# Substitutions in a nanobody against a Suillineae DRBM domain-containing protein

The target was a DRBM domain-containing protein from Suillineae.

Target sequence: MSPANQNHYAMRLNNFFQKRYGASAHQRHQYEVTSGGPQNHLLWEGTYLIEGIKYGVGQGSNKGDAKEAAAEDTIKLLAREGVIVP

Starting nanobody, numbered sequentially along the chain: QVQLVESGGGLVQAGGSLRLSCAASGATVSSLSMTWFRQAPGKEREFVAAVEKDGSYTTYLPSVKGRFTISRDNAKNTVYLQMSSLKPEDTAVYYCGGGNGLLSRRDEGYDYWGQGTQVTVSS

Predicted complex (target, then binder):
């Protein structure tokens, strides 16, 4: 039985990078996260970079949610470019 | 204030070529990351090509790679998009953009935009 399907965008994207770049994967893509906003309502913002180029951006109330949103946006941008992340 | 003005659009037959120009004022093109995006009727803007501020790196939408070339002429303060082997699906308004940051696949990654130039590719 397959693992529960819970919007694992970051995992899918990471697997895609590993398959595409192999041993160089960690050098070919990066994820950056920052926090900001009103002092009592911190918002996290994540950005994926692929070979130094900004791709998807996502926001969330915690680091994990921001990363999932950024990964989803990255997958959508890749899809628009004809690149399918399985 | 930075201004970008595109020109060179027009009607061209499939298989033909055009060169778009983006003349800049208020900043030097060598100090900006420069990009071309395009928008077809009823569609979202999509990335086409970009060049880093120092000119060392260019990148392209995969479907145009090998057909389109972005370049700069610093003496004329102008960025070009040379388009060849044009297809009807390249029909769009082409926008020149610029910014101080990293290259981006999102139009929000750029601060300055021109008003666009129409490219129409007939079959």
């Amino acid at each position: 039985m397959s693992p529960a399907n819970q919007n694992h965008y970051a995992m899918r994207l990471n697997n895609f990078f590993q398959k595409r770049y192999g041993a160089s994967a960690h050098q070919r893509h990066q994820y950056e996260v920052t926090s900001g906003g009103p002092q009592n309502h911190l918002l996290w913002e994540g950005t994926y970079l692929i070979e130094g180029i900004k791709y998807g951006v996502g926001q969330g109330s915690n680091k994990g949610d921001a990363k999932e949103a950024a990964a989803e946006d990255t997958i959508k941008l890749l899809a628009r470019e004809g690149v399918i992340v399985p | 204030q930075v201004q970008l003005v595109e020109s060179g659009g027009g009607l061209v037959q499939a298989g033909g070529s055009l060169r778009l120009s983006c003349a800049a004022s208020g900043a030097t093109v060598s100090s900006l990351s420069m990009t071309w995006f395009r928008q077809a009727p009823g569609k979202e803007r999509e990335f086409v090509a970009a060049v880093e501020k120092d000119g060392s790196y260019t990148t392209y939408l995969p479907s145009v790679k090998g057909r389109f070339t972005i370049s700069r002429d610093n003496a004329k303060n102008t960025v070009y998009l040379q388009m060849s082997s044009l297809k009807p699906e390249d029909t769009a308004v082409y926008y020149c953009g610029g910014g101080n940051g990293l290259l981006s696949r999102r139009d929000e990654g750029y601060d300055y935009w021109g008003q666009g130039t129409q490219v129409t590719v007939s079959s």

All structures and all effects of sequence changes were computed predictions, not measurements.

1. L103M, in the nanobody's CDR3, was predicted to leave binding about unchanged. Leucine had rested against target I53 and made a backbone hydrogen bond with target K54. Methionine, also nonpolar, kept that bond, although both it and nanobody Y57 lost their packing against I53. The starting design remained the running best.

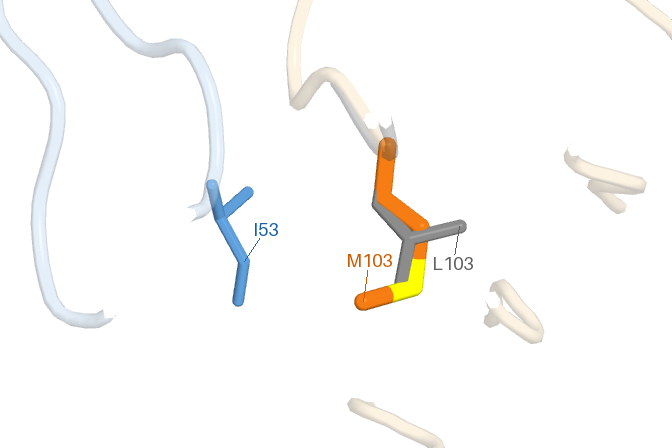
L103M beside target I53, with the old side chain in gray, the new one in orange and target residues in blue. Here and below, any dashes link polar atoms that lie close in one sampled model; the text counts only contacts that most of the models share.

2. R106H, also in CDR3, was expected to reduce affinity sharply. Arginine had lain against target V57 and L77, whereas the histidine variant could not be placed reliably on the target. A shorter, mostly neutral ring probably could not replace arginine's reach and charge.

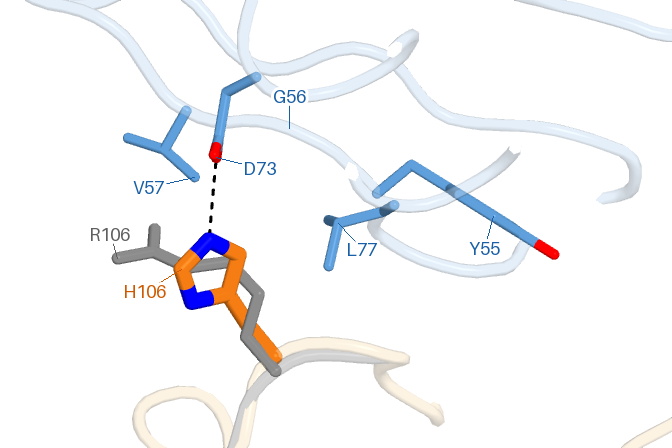
R106H with target Y55, G56, V57, D73 and L77.

3. The neighboring CDR3 substitution R105K was predicted to boost binding, and it became the running best. Lysine kept arginine's packing against target I53 and Y55, its backbone hydrogen bond with K54 and its salt bridge with E81. It gave up a hydrogen bond to Y55, so the contacts did not explain the gain, though the slimmer side chain may have fitted more easily.

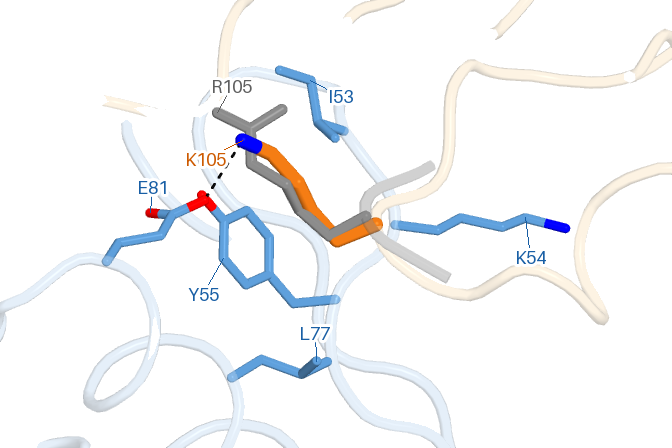
R105K with target I53, K54, Y55, L77 and E81.

4. With K105H, binding was predicted to diminish greatly. No dependable model of the complex emerged. Histidine is shorter than lysine and usually uncharged, so it was probably ill suited to lying along target I53 and Y55 while pairing with E81.

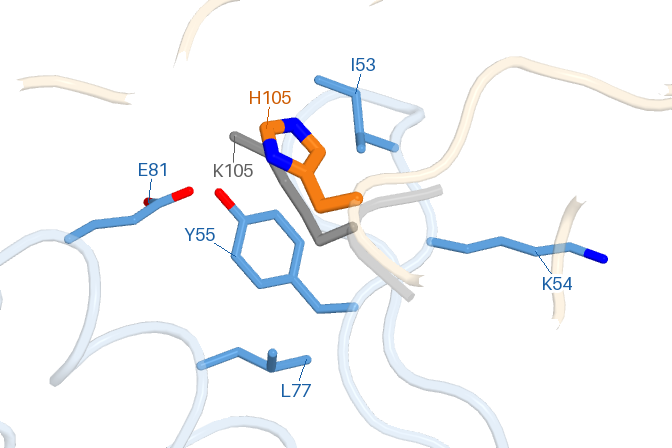
K105H laid onto the earlier design's pose, with target I53, K54, Y55, L77 and E81.

5. L103Q was expected to reduce affinity by a wide margin. Glutamine kept the backbone bond to target K54 but lost leucine's contact with I53. The nanobody also shifted, and its L102 came away from K54. Methionine had lost the same I53 contact without a penalty, which pointed to polarity as the likelier problem.

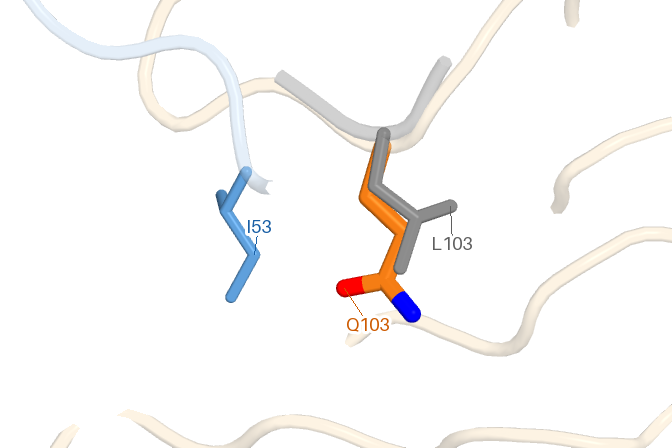
L103Q beside target I53.

6. S104Y, in CDR3, was predicted to diminish binding severely. Serine had only grazed target I53 and K54, yet with tyrosine the nanobody had no trustworthy placement. Lying between two residues that bonded to the target's backbone, this position may have had no room for a ring.

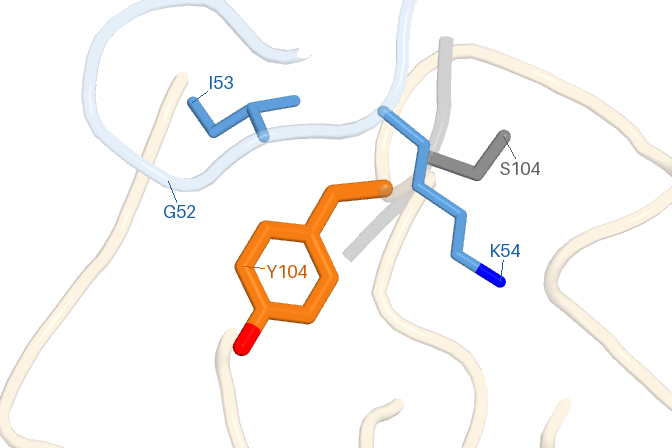
S104Y laid onto the earlier design's pose, with target G52, I53 and K54.

7. For S104T, the expected reduction in affinity was also large, and the binding mode was again uncertain. Threonine keeps serine's hydroxyl and adds only a methyl group. Serine's faint contacts with target I53 and K54 did not explain such sensitivity, but the loop's shape may have depended on a small, unbranched residue.

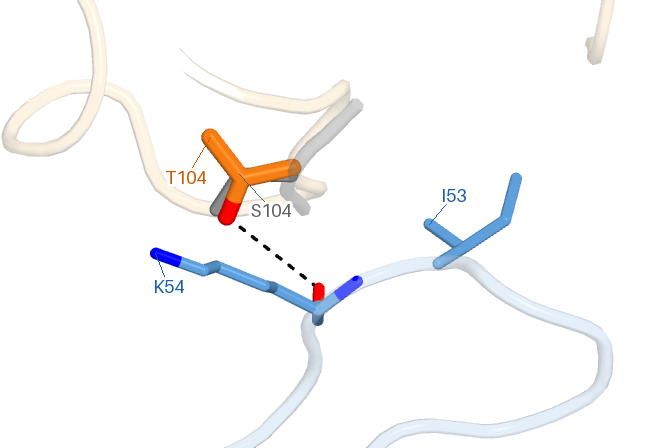
S104T with target I53 and K54.

8. L102E, in CDR3, was predicted to diminish binding. Glutamate lay against target K54 as leucine had, and added a salt bridge to it. That pairing may not have repaid the cost of drawing charged groups out of water.

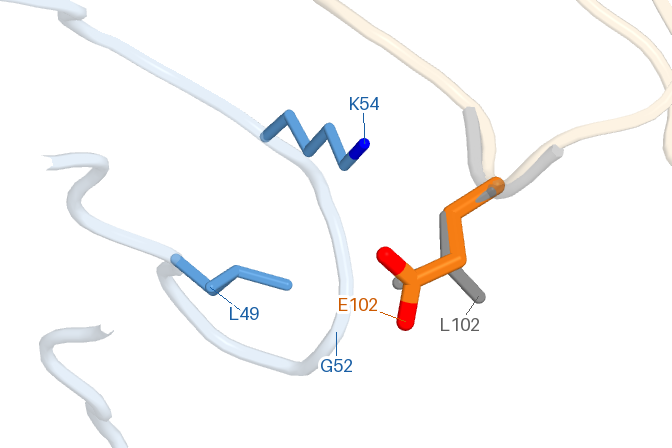
L102E with target L49, G52 and K54.

9. A steep reduction in affinity was expected for L103K. Lysine kept both the packing on target I53 and the backbone bond to K54. Elsewhere in the nanobody, K105 gained a hydrogen bond to target Y55, and Y57 lost contact with I53. These changes did not account for so large a drop, but together with the glutamine variant, the result suggested that position 103 needed a nonpolar side chain.

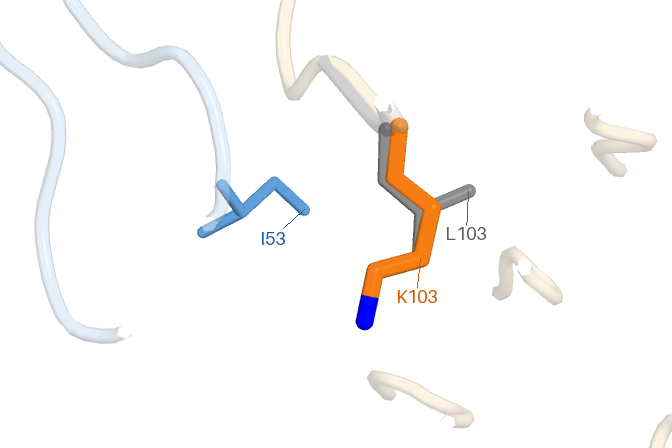
L103K beside target I53.

10. L102A was expected to make little difference to affinity, and the running best stood. Alanine still touched target K54, suggesting that most of leucine's side chain was dispensable.

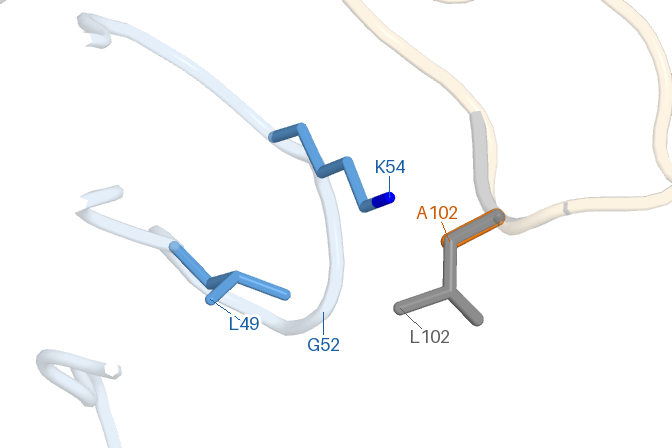
L102A with target L49, G52 and K54.

11. L102Y was predicted to diminish binding substantially. Where leucine had leaned on target K54, tyrosine made no lasting contact with the target. Its large, hydroxyl-tipped ring may have been hard to accommodate where alanine had sufficed.

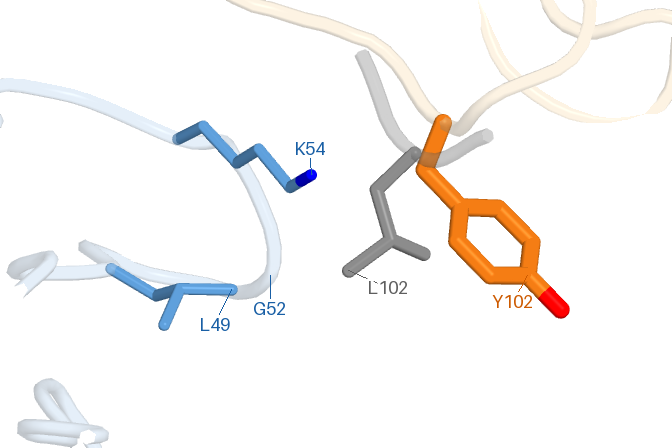
L102Y with target L49, G52 and K54.

12. K105W was expected to reduce affinity drastically. Lysine's contacts with target I53, K54, Y55 and E81 gave way to an unreliable model of the complex. Tryptophan has no charge to offer E81, and its double ring was probably too broad for the site.

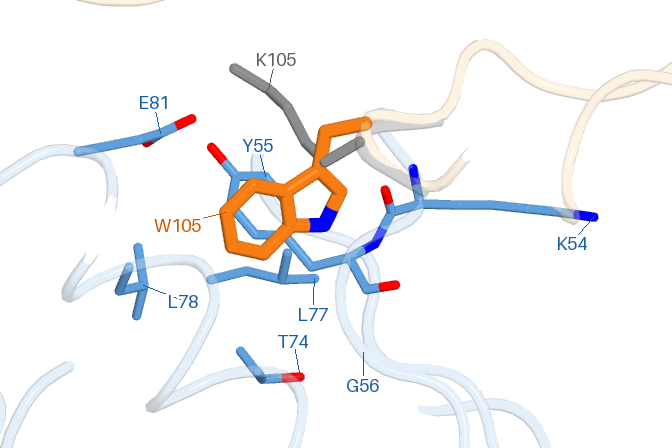
K105W laid onto the earlier design's pose, with target K54, Y55, G56, T74, L77, L78 and E81.

13. Binding was predicted to diminish steeply with K105Y, which likewise had no convincing placement. Histidine, tryptophan and tyrosine had now all fared far worse than lysine. The site appeared to favor a flexible chain running past target I53 and Y55 to deliver a positive charge to E81.

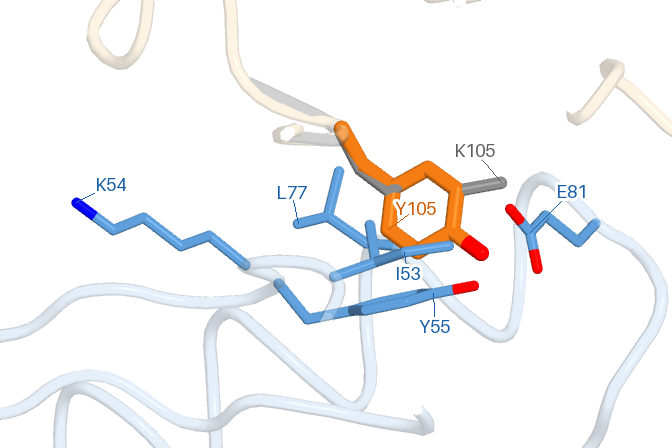
K105Y laid onto the earlier design's pose, with target I53, K54, Y55, L77 and E81.

14. R106S was expected to reduce affinity greatly. In the running best, arginine stretched across target Y55, G56, V57 and L77 and formed a salt bridge with D73. With serine, the nanobody's position became uncertain, presumably because such a small, neutral residue could neither cover that surface nor pair with D73.

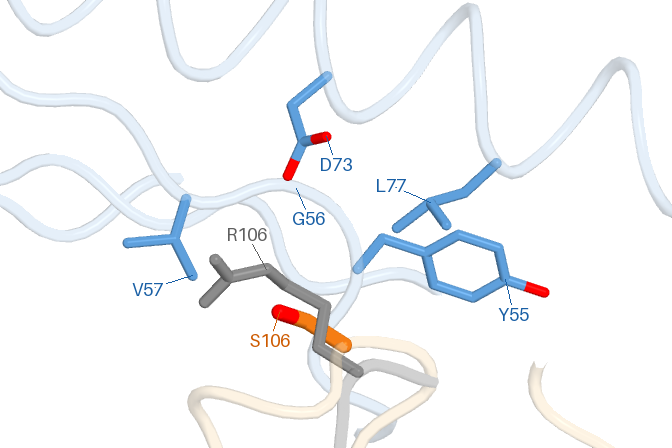
R106S with target Y55, G56, V57, D73 and L77.

15. L102F was predicted to diminish binding, though less than tyrosine had. Phenylalanine kept the contact with target K54 and also reached L49. The added packing brought no benefit, consistent with a position that accommodated rings poorly.

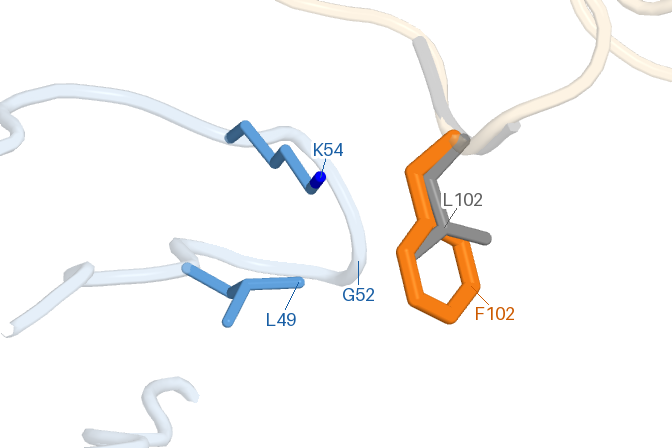
L102F with target L49, G52 and K54.

16. Y57N, in CDR2, was expected to enhance affinity, and it joined K105 in the new running best. Tyrosine had packed against target I53, whereas asparagine had no persistent contact with the target. The contacts therefore did not explain the gain. Removing the ring may have eased crowding around I53, which nanobody T59, L103 and K105 also touched.

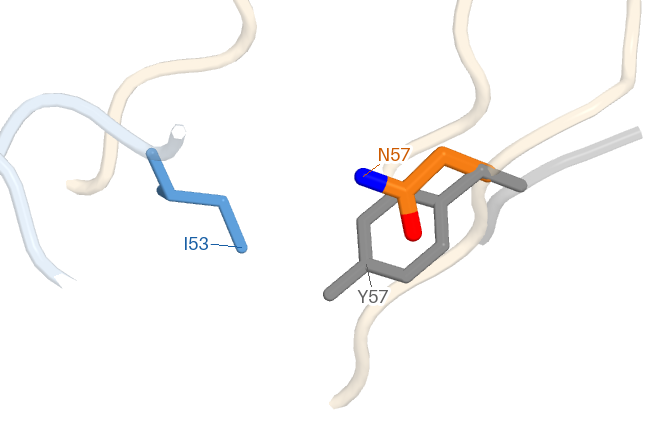
Y57N beside target I53.

17. R106V was predicted to diminish binding markedly. Arginine had packed against target V57 and L77 and paired with D73, but valine only brushed these residues, along with K54 and Y55. Nanobody S104 moved against target K54 while L102 lost its contact there. As with histidine and serine, the loss of length and positive charge was the likely cause.

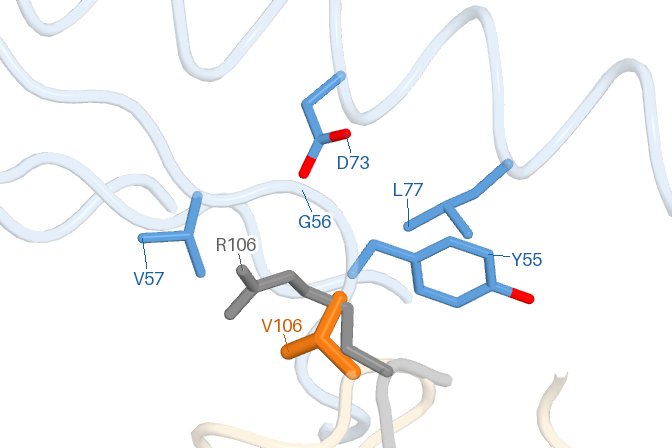
R106V with target Y55, G56, V57, D73 and L77.

The best design overall carried R105K and Y57N. It was expected to have much greater affinity than the starting nanobody, although its modelled interface was only moderately certain.

Final sequence: QVQLVESGGGLVQAGGSLRLSCAASGATVSSLSMTWFRQAPGKEREFVAAVEKDGSNTTYLPSVKGRFTISRDNAKNTVYLQMSSLKPEDTAVYYCGGGNGLLSKRDEGYDYWGQGTQVTVSS

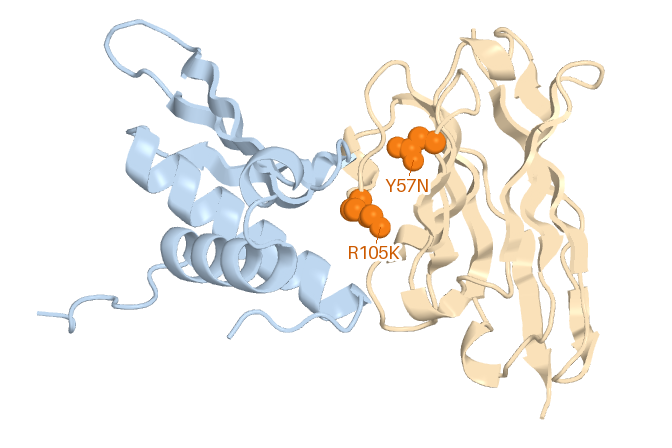
The final complex, with the target in pale blue, the nanobody in pale orange, and the substituted side chains N57 and K105 as orange spheres.

What did this target want from a binder? The predictions favored a CDR3 that lay along the target strand from I53 to V57, with nanobody positions 103 and 105 hydrogen-bonded to the backbone of K54. Two long, positive side chains reached acidic residues on the adjacent helix. At 105, lysine was preferred to arginine, covering target I53 and Y55 and pairing with E81. At 106, arginine covered target V57 and L77 and paired with D73.

Around these anchors, the predictions favored nonpolar leucine or methionine at 103, serine at 104, leucine or alanine at 102, and asparagine over tyrosine at 57. Nanobody T59 touched target I53, while in the framework E44 paired with target R80, and L61 and P62 rested against E81. None of those residues was varied, so their preferences remained unknown.

The predictions argued against rings at 102 and 104 through 106, shorter neutral residues at 106, polar or charged residues at 103, glutamate at 102, and even threonine at 104. An extra contact was no guarantee of better predicted binding, and both favorable substitutions gave one up.